# Reading an antibody interface with a sigma-70 region 2 protein

The starting design is an antibody Fv, made of VH and VL chains, for which modelling finds no dependable way of sitting on its target. That target is an RNA polymerase sigma-70 region 2 domain-containing protein from Exiguobacterium, possibly just one domain of it. All structures and binding effects here are computed, and only experiments could confirm them.

Target sequence: MYSDTDLLHQIKRRDPVALERLYDRYEKTLFLLFRRTQVDEALIHSAMTELFRTVWEQPARYPNFQGFILHTLRQLSNKREATPTR

Starting design: VH: EVQLVESGGGLVQPGGSLRLSCAASGFTFSDHIMNWVRQAPGKGLEWVGEILRKSSGYTTHYAESVKGRFTISRDDSKNSLYLQMNSLKTEDTAVYYCARLIVILTDDELRLEGFDPWGQGTTVTVSS VL: DIVMTQTPLSLSVTPGQPASISCKSSQSVPEFQGKSFLNWVLQKPGQSPQRLIYEASTRASGVPDRFSGSGSGTDFTLKISRVEAEDVGVYYCMQLGLPPTFGQGTKLEIK

Predicted complex (target, then binder):
């Protein structure tokens, strides 16, 4: 079984099957996370599309897959961040 | 002190309606996703639904067993969460808890930590 | 919906002895950064539920270190290294996908 790091290395070498495996691994989890930060499912869908487009086009932009995810989550919620009280 | 206090429970006939309230204190209520969870007598816990924050348009999600009959709302100016229950059935008999979902988002991480705190519960009995 | 199945459903333990509760899910529990969105919750007799463990293995504030959680994917375990009288109650695992779902509960009693 390939790690996220292995899949990103394969994507850097232009293997489209690695991108598909990464998408299949994270699709449901990403929808869960994005729903908890954004209302409109169409905006979530386009955020998902942009996330995986960035992974394919700029696979070295972040050191790991979590970096791509955190950037997208922050953009979806950047107008109002949760501020924990105490 | 972070607290949640439910109220509005009681005895109601099948087909009737009831509105529950949850009063929050000790934290910034408007910053948090809020949930209802119920527990039938002698049974386990069952999630009822959630309501997101204003920044997420107050979006709600419901368990299939209550969809179309129950409505969650909130009033951030009153630090209050509500559950409107319509078309009540005997299987809706339970203790109803409100709970705060803890989500932490920083530059470096997201943590989805679960429900804390839980309220003390209010009892709904649906019986002829 | 992800079905959470706990074993055993009832557990009777001599004080000072260890206890172990298994929680298995019908599908992989959602995770982020290697942390599963899996909680353990305790409901003491006559009380509301309280959070014990989050992200499968992280103790909530104020929870004694005799409680530990482990696991990932579909298999999770709660362990109590030395059971004390105050530990009696019903233990639930819960996953935080949508919808959130609970296991059936495991009732812990003192022998």
């Amino acid at each position: 079984m390939y790690s996220d790091t292995d899949l990103l290395h394969q994507i850097k070498r232009r293997d489209p099957v690695a991108l598909e495996r990464l998408y299949d691994r994270y699709e449901k989890t990403l929808f869960l996370l994005f729903r908890r930060t954004q209302v409109d499912e169409a905006l979530i869908h386009s955020a998902m599309t942009e996330l995986f487009r960035t992974v394919w086009e700029q696979p070295a932009r972040y050191p790991n897959f979590q970096g791509f995810i955190l950037h997208t989550l922050r953009q979806l919620s950047n107008k109002r961040e949760a501020t924990p009280t105490r | 002190e972070v607290q949640l206090v439910e109220s509005g429970g009681g005895l109601v006939q099948p087909g009737g309606s009831l509105r529950l309230s949850c009063a929050a204190s000790g934290f910034t209520f408007s910053d948090h996703i809020m949930n209802w969870v119920r527990q039938a007598p002698g049974k386990g816990l069952e999630w009822v639904g959630e309501i997101l924050r204003k920044s997420s348009g107050y979006t709600t999600h419901y368990a299939e067993s209550v969809k179309g009959r129950f409505t969650i709302s909130r009033d951030d100016s009153k630090n209050s969460l509500y559950l409107q229950m319509n078309s009540l059935k005997t299987e809706d008999t339970a203790v109803y808890y409100c709970a705060r979902l803890i989500v932490i988002l920083t530059d470096d991480e997201l943590r989805l930590e679960g429900f804390d705190p839980w309220g003390q519960g209010t009892t709904v009995t649906v019986s002829s | 919906d992800i079905v959470m199945t706990q074993t055993p459903l009832s557990l009777s333990v001599t004080p000072g002895q260890p206890a172990s509760i298994s929680c298995k899910s019908s599908q992989s529990v959602p995770e982020f950064q290697g942390k599963s969105f899996l909680n353990w919750v305790l409901q003491k007799p006559g009380q509301s539920p309280q959070r014990l463990i989050y992200e499968a293995s992280t103790r909530a504030s104020g929870v004694p270190d005799r409680f530990s959680g482990s696991g990932s994917g579909t298999d999770f375990t709660l362990k109590i290294s030395r059971v004390e009288a105050e530990d009696v109650g019903v233990y639930y695992c819960m996953q935080l996908g949508l919808p959130p779902t609970f296991g059936q509960g495991t009732k812990l009693e003192i022998k």

Residues are numbered sequentially along each chain, not by an antibody scheme. Each new design is built on, and compared with, the best so far, called the working design.

1. Should we expect VH S55V + VH E109P to boost binding? No, expect a decline. Valine removes a hydroxyl from CDR-H2, while proline removes a charge from CDR-H3 and restricts its backbone. Neither design can be placed reliably on the target, so contacts cannot explain the loss.

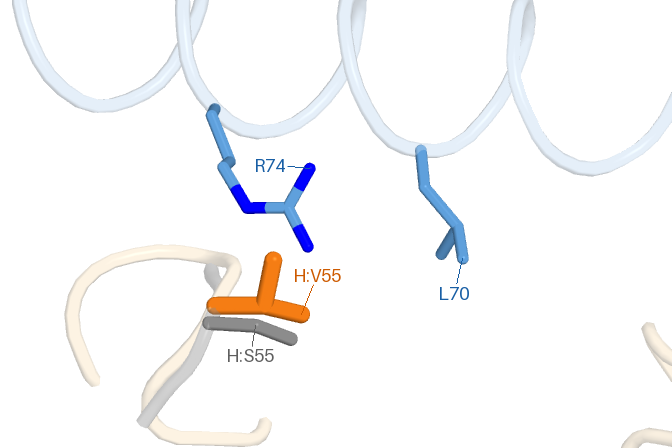
VH S55V near target Leu70 and Arg74, with the old side chain gray, the new one orange and target residues blue. Here and below, any dashes link polar atoms that lie close in one sampled model; a bond that most other predictions lack is treated as absent in the text.

2. Is VH E50W + VL L98W an upgrade or a downgrade? A predicted downgrade. Bulky tryptophans replace an acid in CDR-H2 and a leucine in CDR-L3. The added aromatic surface leaves the Fv's placement as uncertain as before.

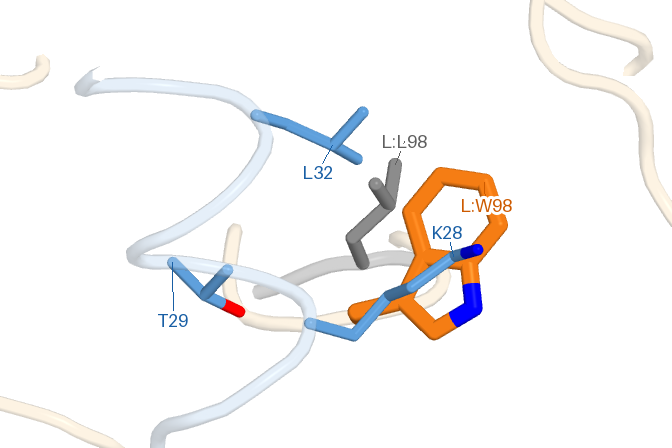
VL L98W with target Lys28, Thr29 and Leu32.

3. Would swapping the working design for VH S56D + VH L112N improve our hit? No, a setback is predicted. CDR-H2 gains a negative charge, and CDR-H3 trades a hydrophobic side chain for an amide. Without a trustworthy pose, the cause stays open.

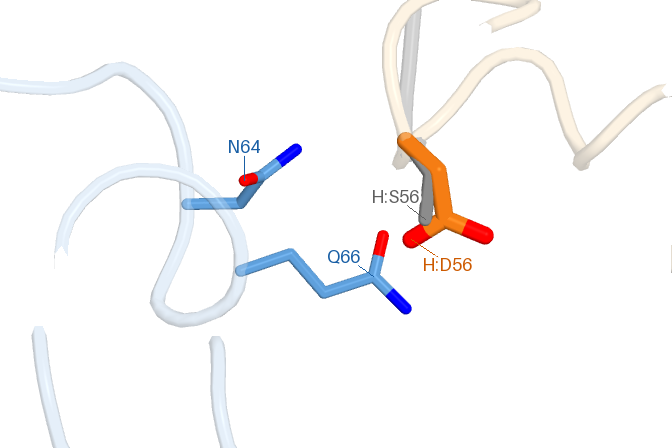
VH S56D with target Asn64 and Gln66.

4. Would VL Q33T + VL G97I tighten or loosen the grip? Loosen it, by the prediction. Both substitutions bring in branched side chains, one shortening a CDR-L1 residue and the other replacing a flexible CDR-L3 glycine. Again, no clear binding arrangement emerges.

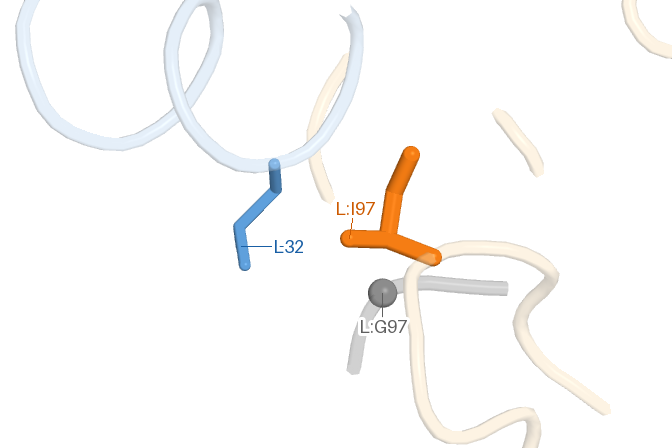
VL G97I with target Leu32.

5. Would ordering VH L101R + VL L96K give us a better binder? No, expect a worse one. Leucines in CDR-H3 and CDR-L3 become long, positively charged residues, and the pose remains unresolved. We keep the starting design.

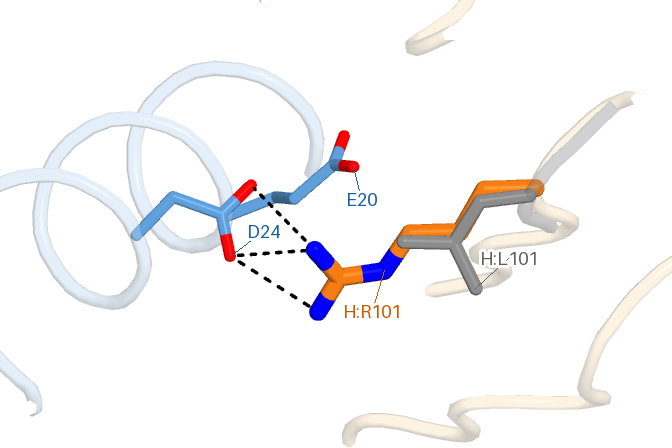
VH L101R with target Glu20 and Asp24.

6. Should we expect VH L52G + VH E109D to boost binding? Yes, a boost is predicted, and both substitutions carry forward. The Fv now takes a credible pose, although VH Gly52 in CDR-H2 makes no lasting contact and VH Asp109 in CDR-H3 only grazes target Gln66. Removing the leucine may give CDR-H2 room to approach, but we cannot separate that from shortening the acid.

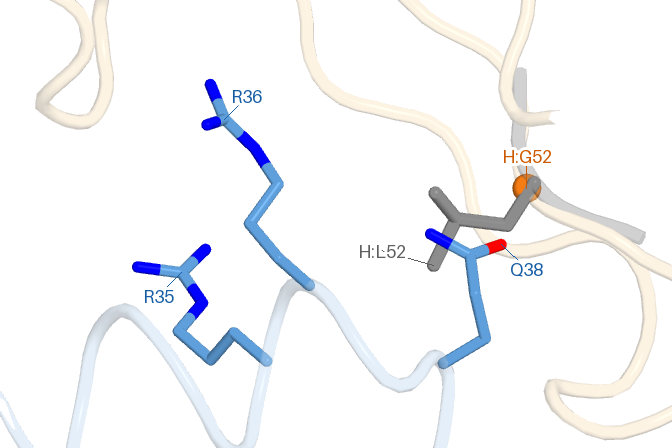
VH L52G with target Arg35, Arg36 and Gln38.

7. Is VH E50W + VH S55R an upgrade or a downgrade? A large predicted downgrade. In the working design's CDR-H2, Glu50 forms a salt bridge with target Arg36, and Ser55 brushes target Thr37, Gln38, Arg80 and Glu81. After the substitutions, no reliable pose survives. Tryptophan cannot replace that charge pair, and arginine may crowd or repel target Arg80, so either could contribute.

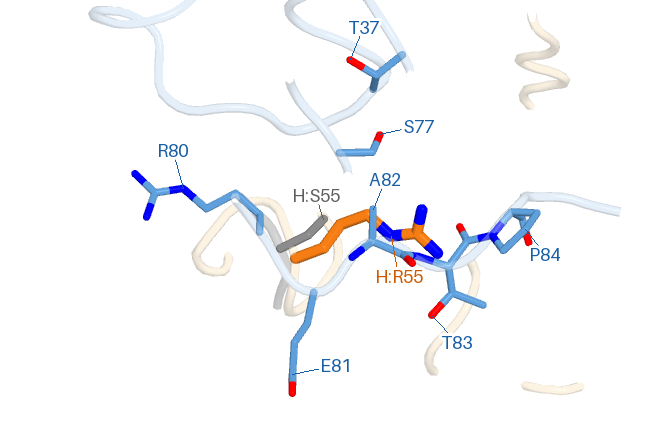
VH S55R with target residues including Thr37, Ser77, Arg80 and Glu81.

8. Would switching to VH L110F + VL P30L improve our hit? Yes, an improvement is predicted, and this becomes the working design. In CDR-H3, VH Leu110 rests against target Leu33, whereas phenylalanine reaches target Leu73 too. In CDR-L1, VL Leu30 keeps proline's contact with target Leu32 and adds target Leu33. Fuller coverage of these helical leucines plausibly helps. The pose also shifts, however, gaining hydrogen bonds to target Gln38 and Arg35 and losing others to target Gln66 and Arg36.

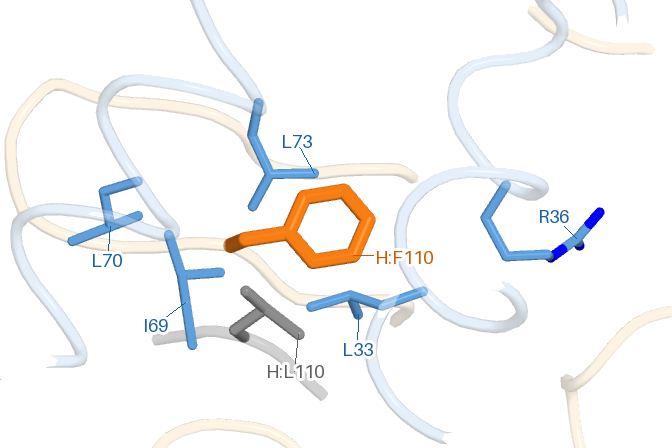
VH L110F with target Leu33, Arg36, Ile69, Leu70 and Leu73.

9. Would ordering VH D107K + VH D108L give us a better binder? No, the prediction is a far worse one. These CDR-H3 contacts change little: VH Lys107 keeps the backbone hydrogen bond to target Arg74 and now lies against it, while VH position 108 still just skims target Leu70. Electrostatics is a likelier explanation, since two negative charges disappear and a positive one arrives beside an arginine.

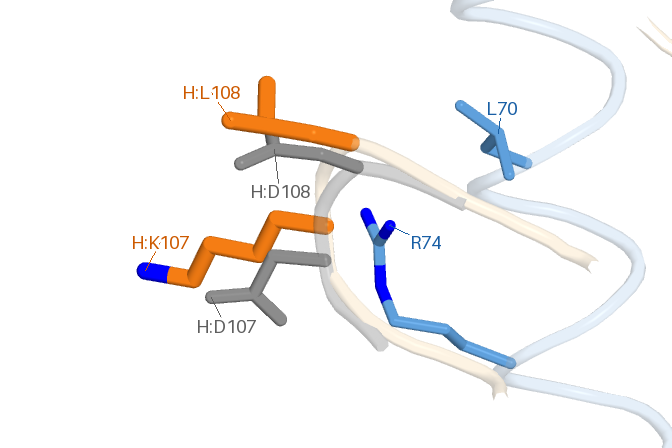
VH D107K + VH D108L with target Leu70 and Arg74.

10. Should we expect VH H32Y + VL L30P to boost binding? Yes, a large boost is predicted, and both are kept. VH position 32, in CDR-H1, has no persistent target contact as histidine or tyrosine. The restored VL Pro30 holds target Leu32 but gives up target Leu33. As the pose shifts, VH Arg53 settles against target Gln38 and hydrogen-bonds to it through its own backbone, despite nearing the like-charged target Arg80. VH Glu50 and VH Thr59 lose their bonds to that glutamine. The substituted residues' own contacts do not explain the gain, which may be indirect.

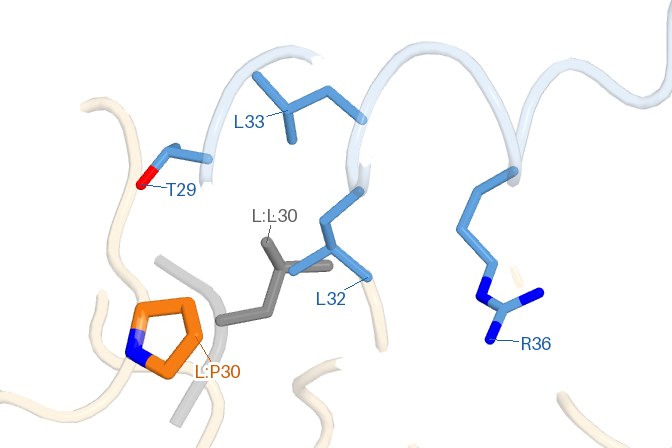
VL L30P with target Thr29, Leu32, Leu33 and Arg36.

11. Is VH R53S + VH L101Y an upgrade or a downgrade? A steep downgrade, as modelled. VH Tyr101 preserves leucine's packing against target Arg36 and adds a hydrogen bond, but VH Ser53 loses arginine's contacts with target Gln38 and Arg80. The pose moves, and VH Ser55 and Ser56 lose their bonds to the target's Gln38 backbone. Disrupting this CDR-H2 network may outweigh both the new bond and any relief from charge repulsion.

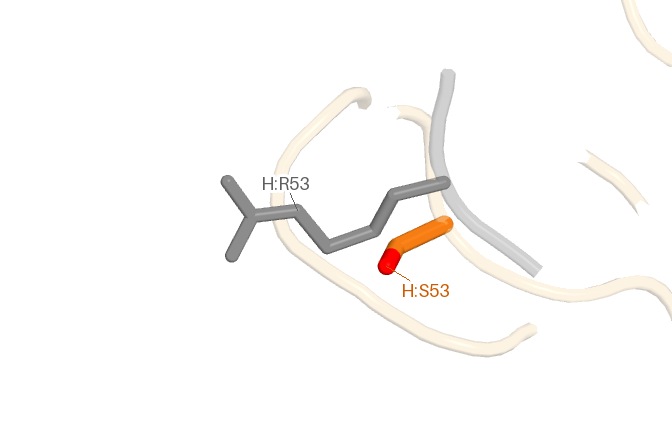
VH R53S, with no target residue near enough to draw.

12. Would swapping in VH I33D + VH F110Y improve our hit? No, expect a setback. VH Ile33 in CDR-H1 leans on target Gln38, whereas aspartate merely grazes target Arg36. VH Tyr110 keeps target Leu33 and Leu73, trades target Arg36 for Thr37, and hydrogen-bonds to the Leu33 backbone. VH Glu50 gains a salt bridge to target Arg35, yet VH Arg53 and Ser56 lose backbone bonds to target Gln38. Weaker support around that glutamine may be the greater cost.

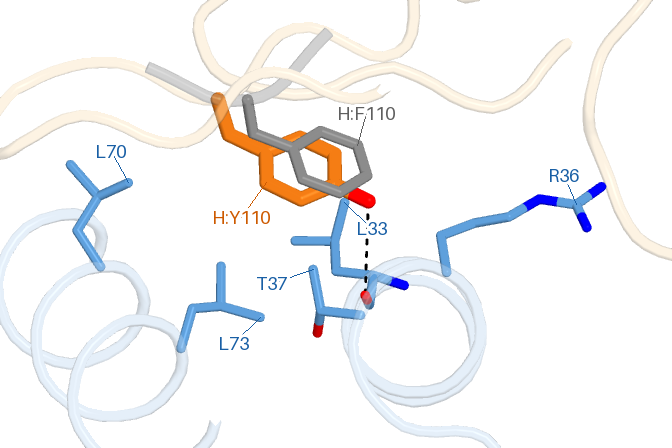
VH F110Y with target Leu33, Arg36, Thr37, Leu70 and Leu73.

13. Would VH G52N + VL L98M tighten or loosen the grip? Loosen it greatly, the prediction says. Beforehand, VH Gly52 lies at the edge of target Gln38, and VL Leu98 nestles against target Phe31, Leu32 and Arg35. Afterward, the Fv has no dependable placement. Asparagine may fill space that CDR-H2 needs, or flexible methionine may fit the helix less well than leucine.

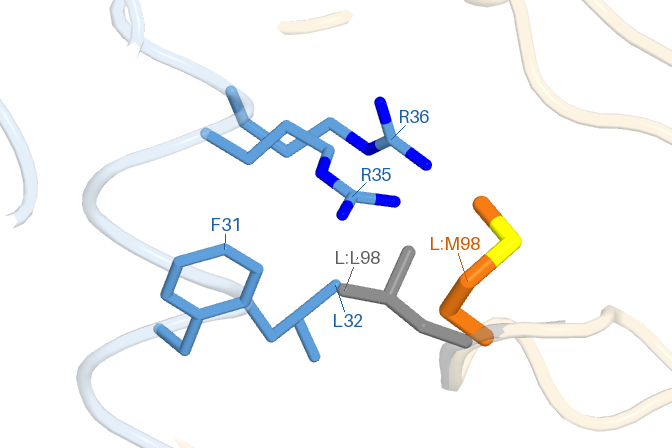
VL L98M with target Phe31, Leu32, Arg35 and Arg36.

14. Would ordering VH S56N + VL P30E give us a better binder? No, expect a much worse one. VH Ser56 hydrogen-bonds to target Gln38 through both backbone and side chain. Asparagine still touches that residue but bonds to the backbone of target Leu76 instead. In the shifted pose, the glutamine leaves VH Arg53 for VH Glu50 and Gly52. Meanwhile VL Glu30 keeps proline's contact with target Leu32, placing a charge against a hydrophobic side chain. Either change could be costly.

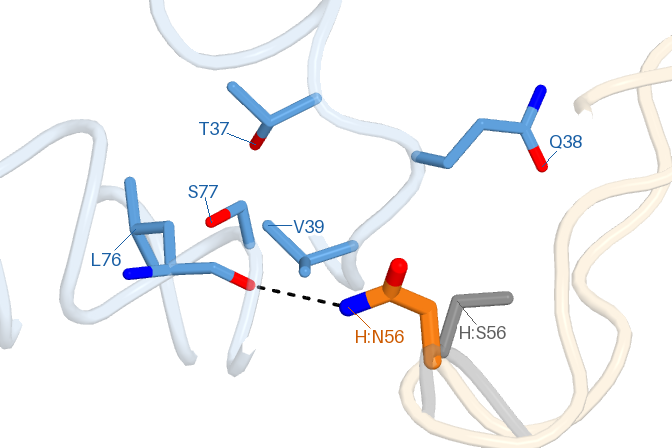
VH S56N with target Thr37, Gln38, Val39, Leu76 and Ser77.

15. Should we expect VH G52D + VL F32Y to boost binding? No, expect a sharp decline. The pose becomes uncertain. Aspartate adds bulk and charge where glycine sits beside target Gln38. VL Phe32 in CDR-L1 fits among target Leu33, Gln66, Ile69, Leu70 and Leu73, a mostly nonpolar patch where a hydroxyl may be hard to bury. We cannot tell which substitution matters more.

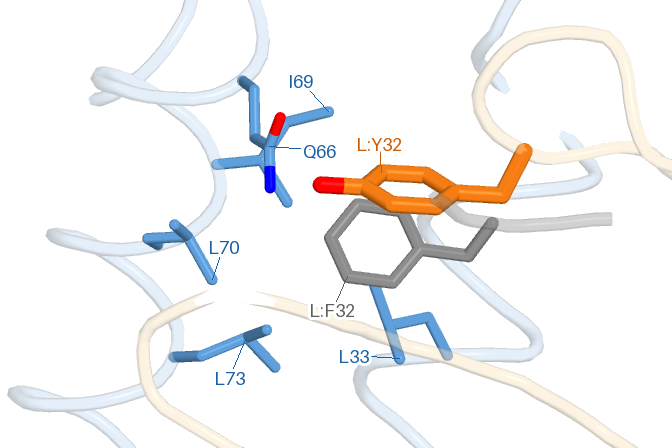
VL F32Y with target Leu33, Gln66, Ile69, Leu70 and Leu73.

The best overall is design 10, predicted to bind far better than the start, with a confidently modelled interface. It carries VH H32Y + VH L52G + VH E109D + VH L110F, and its VL is back to the starting sequence.

Final design: VH: EVQLVESGGGLVQPGGSLRLSCAASGFTFSDYIMNWVRQAPGKGLEWVGEIGRKSSGYTTHYAESVKGRFTISRDDSKNSLYLQMNSLKTEDTAVYYCARLIVILTDDDFRLEGFDPWGQGTTVTVSS VL: DIVMTQTPLSLSVTPGQPASISCKSSQSVPEFQGKSFLNWVLQKPGQSPQRLIYEASTRASGVPDRFSGSGSGTDFTLKISRVEAEDVGVYYCMQLGLPPTFGQGTKLEIK

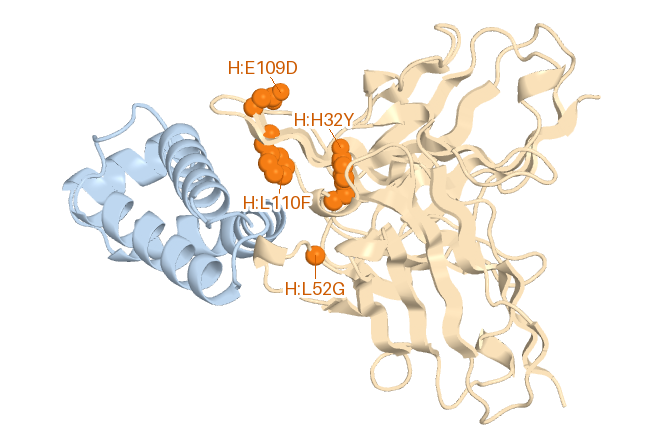
The final complex, with the target pale blue, the binder pale orange and side chains that differ from the start as orange spheres.

What, then, does this target want? Because the substitutions come in pairs, preferences at single positions are inferences. The predictions favor hydrophobic cover over the target's helical Leu32, Leu33, Ile69, Leu70 and Leu73. Phenylalanines at VH 110 and VL 32 supply it, supported by VH Leu112 and VL Pro30, Phe37 and Leu98. They also favor acids facing the target's arginines: in the final model, VH Glu50 pairs with target Arg36 and VH Asp108 with target Arg74. Around the target's loop residue Gln38, they favor packing from VH Ile33, hydrogen bonds from VH Arg53 and the small VH Ser55 and Ser56, and glycine at VH 52.

The same predictions argue against crowding CDR-H2, replacing the acids near target arginines, putting polar groups on the leucine patch, or gaining a hydrogen bond elsewhere at the expense of the network around target Gln38.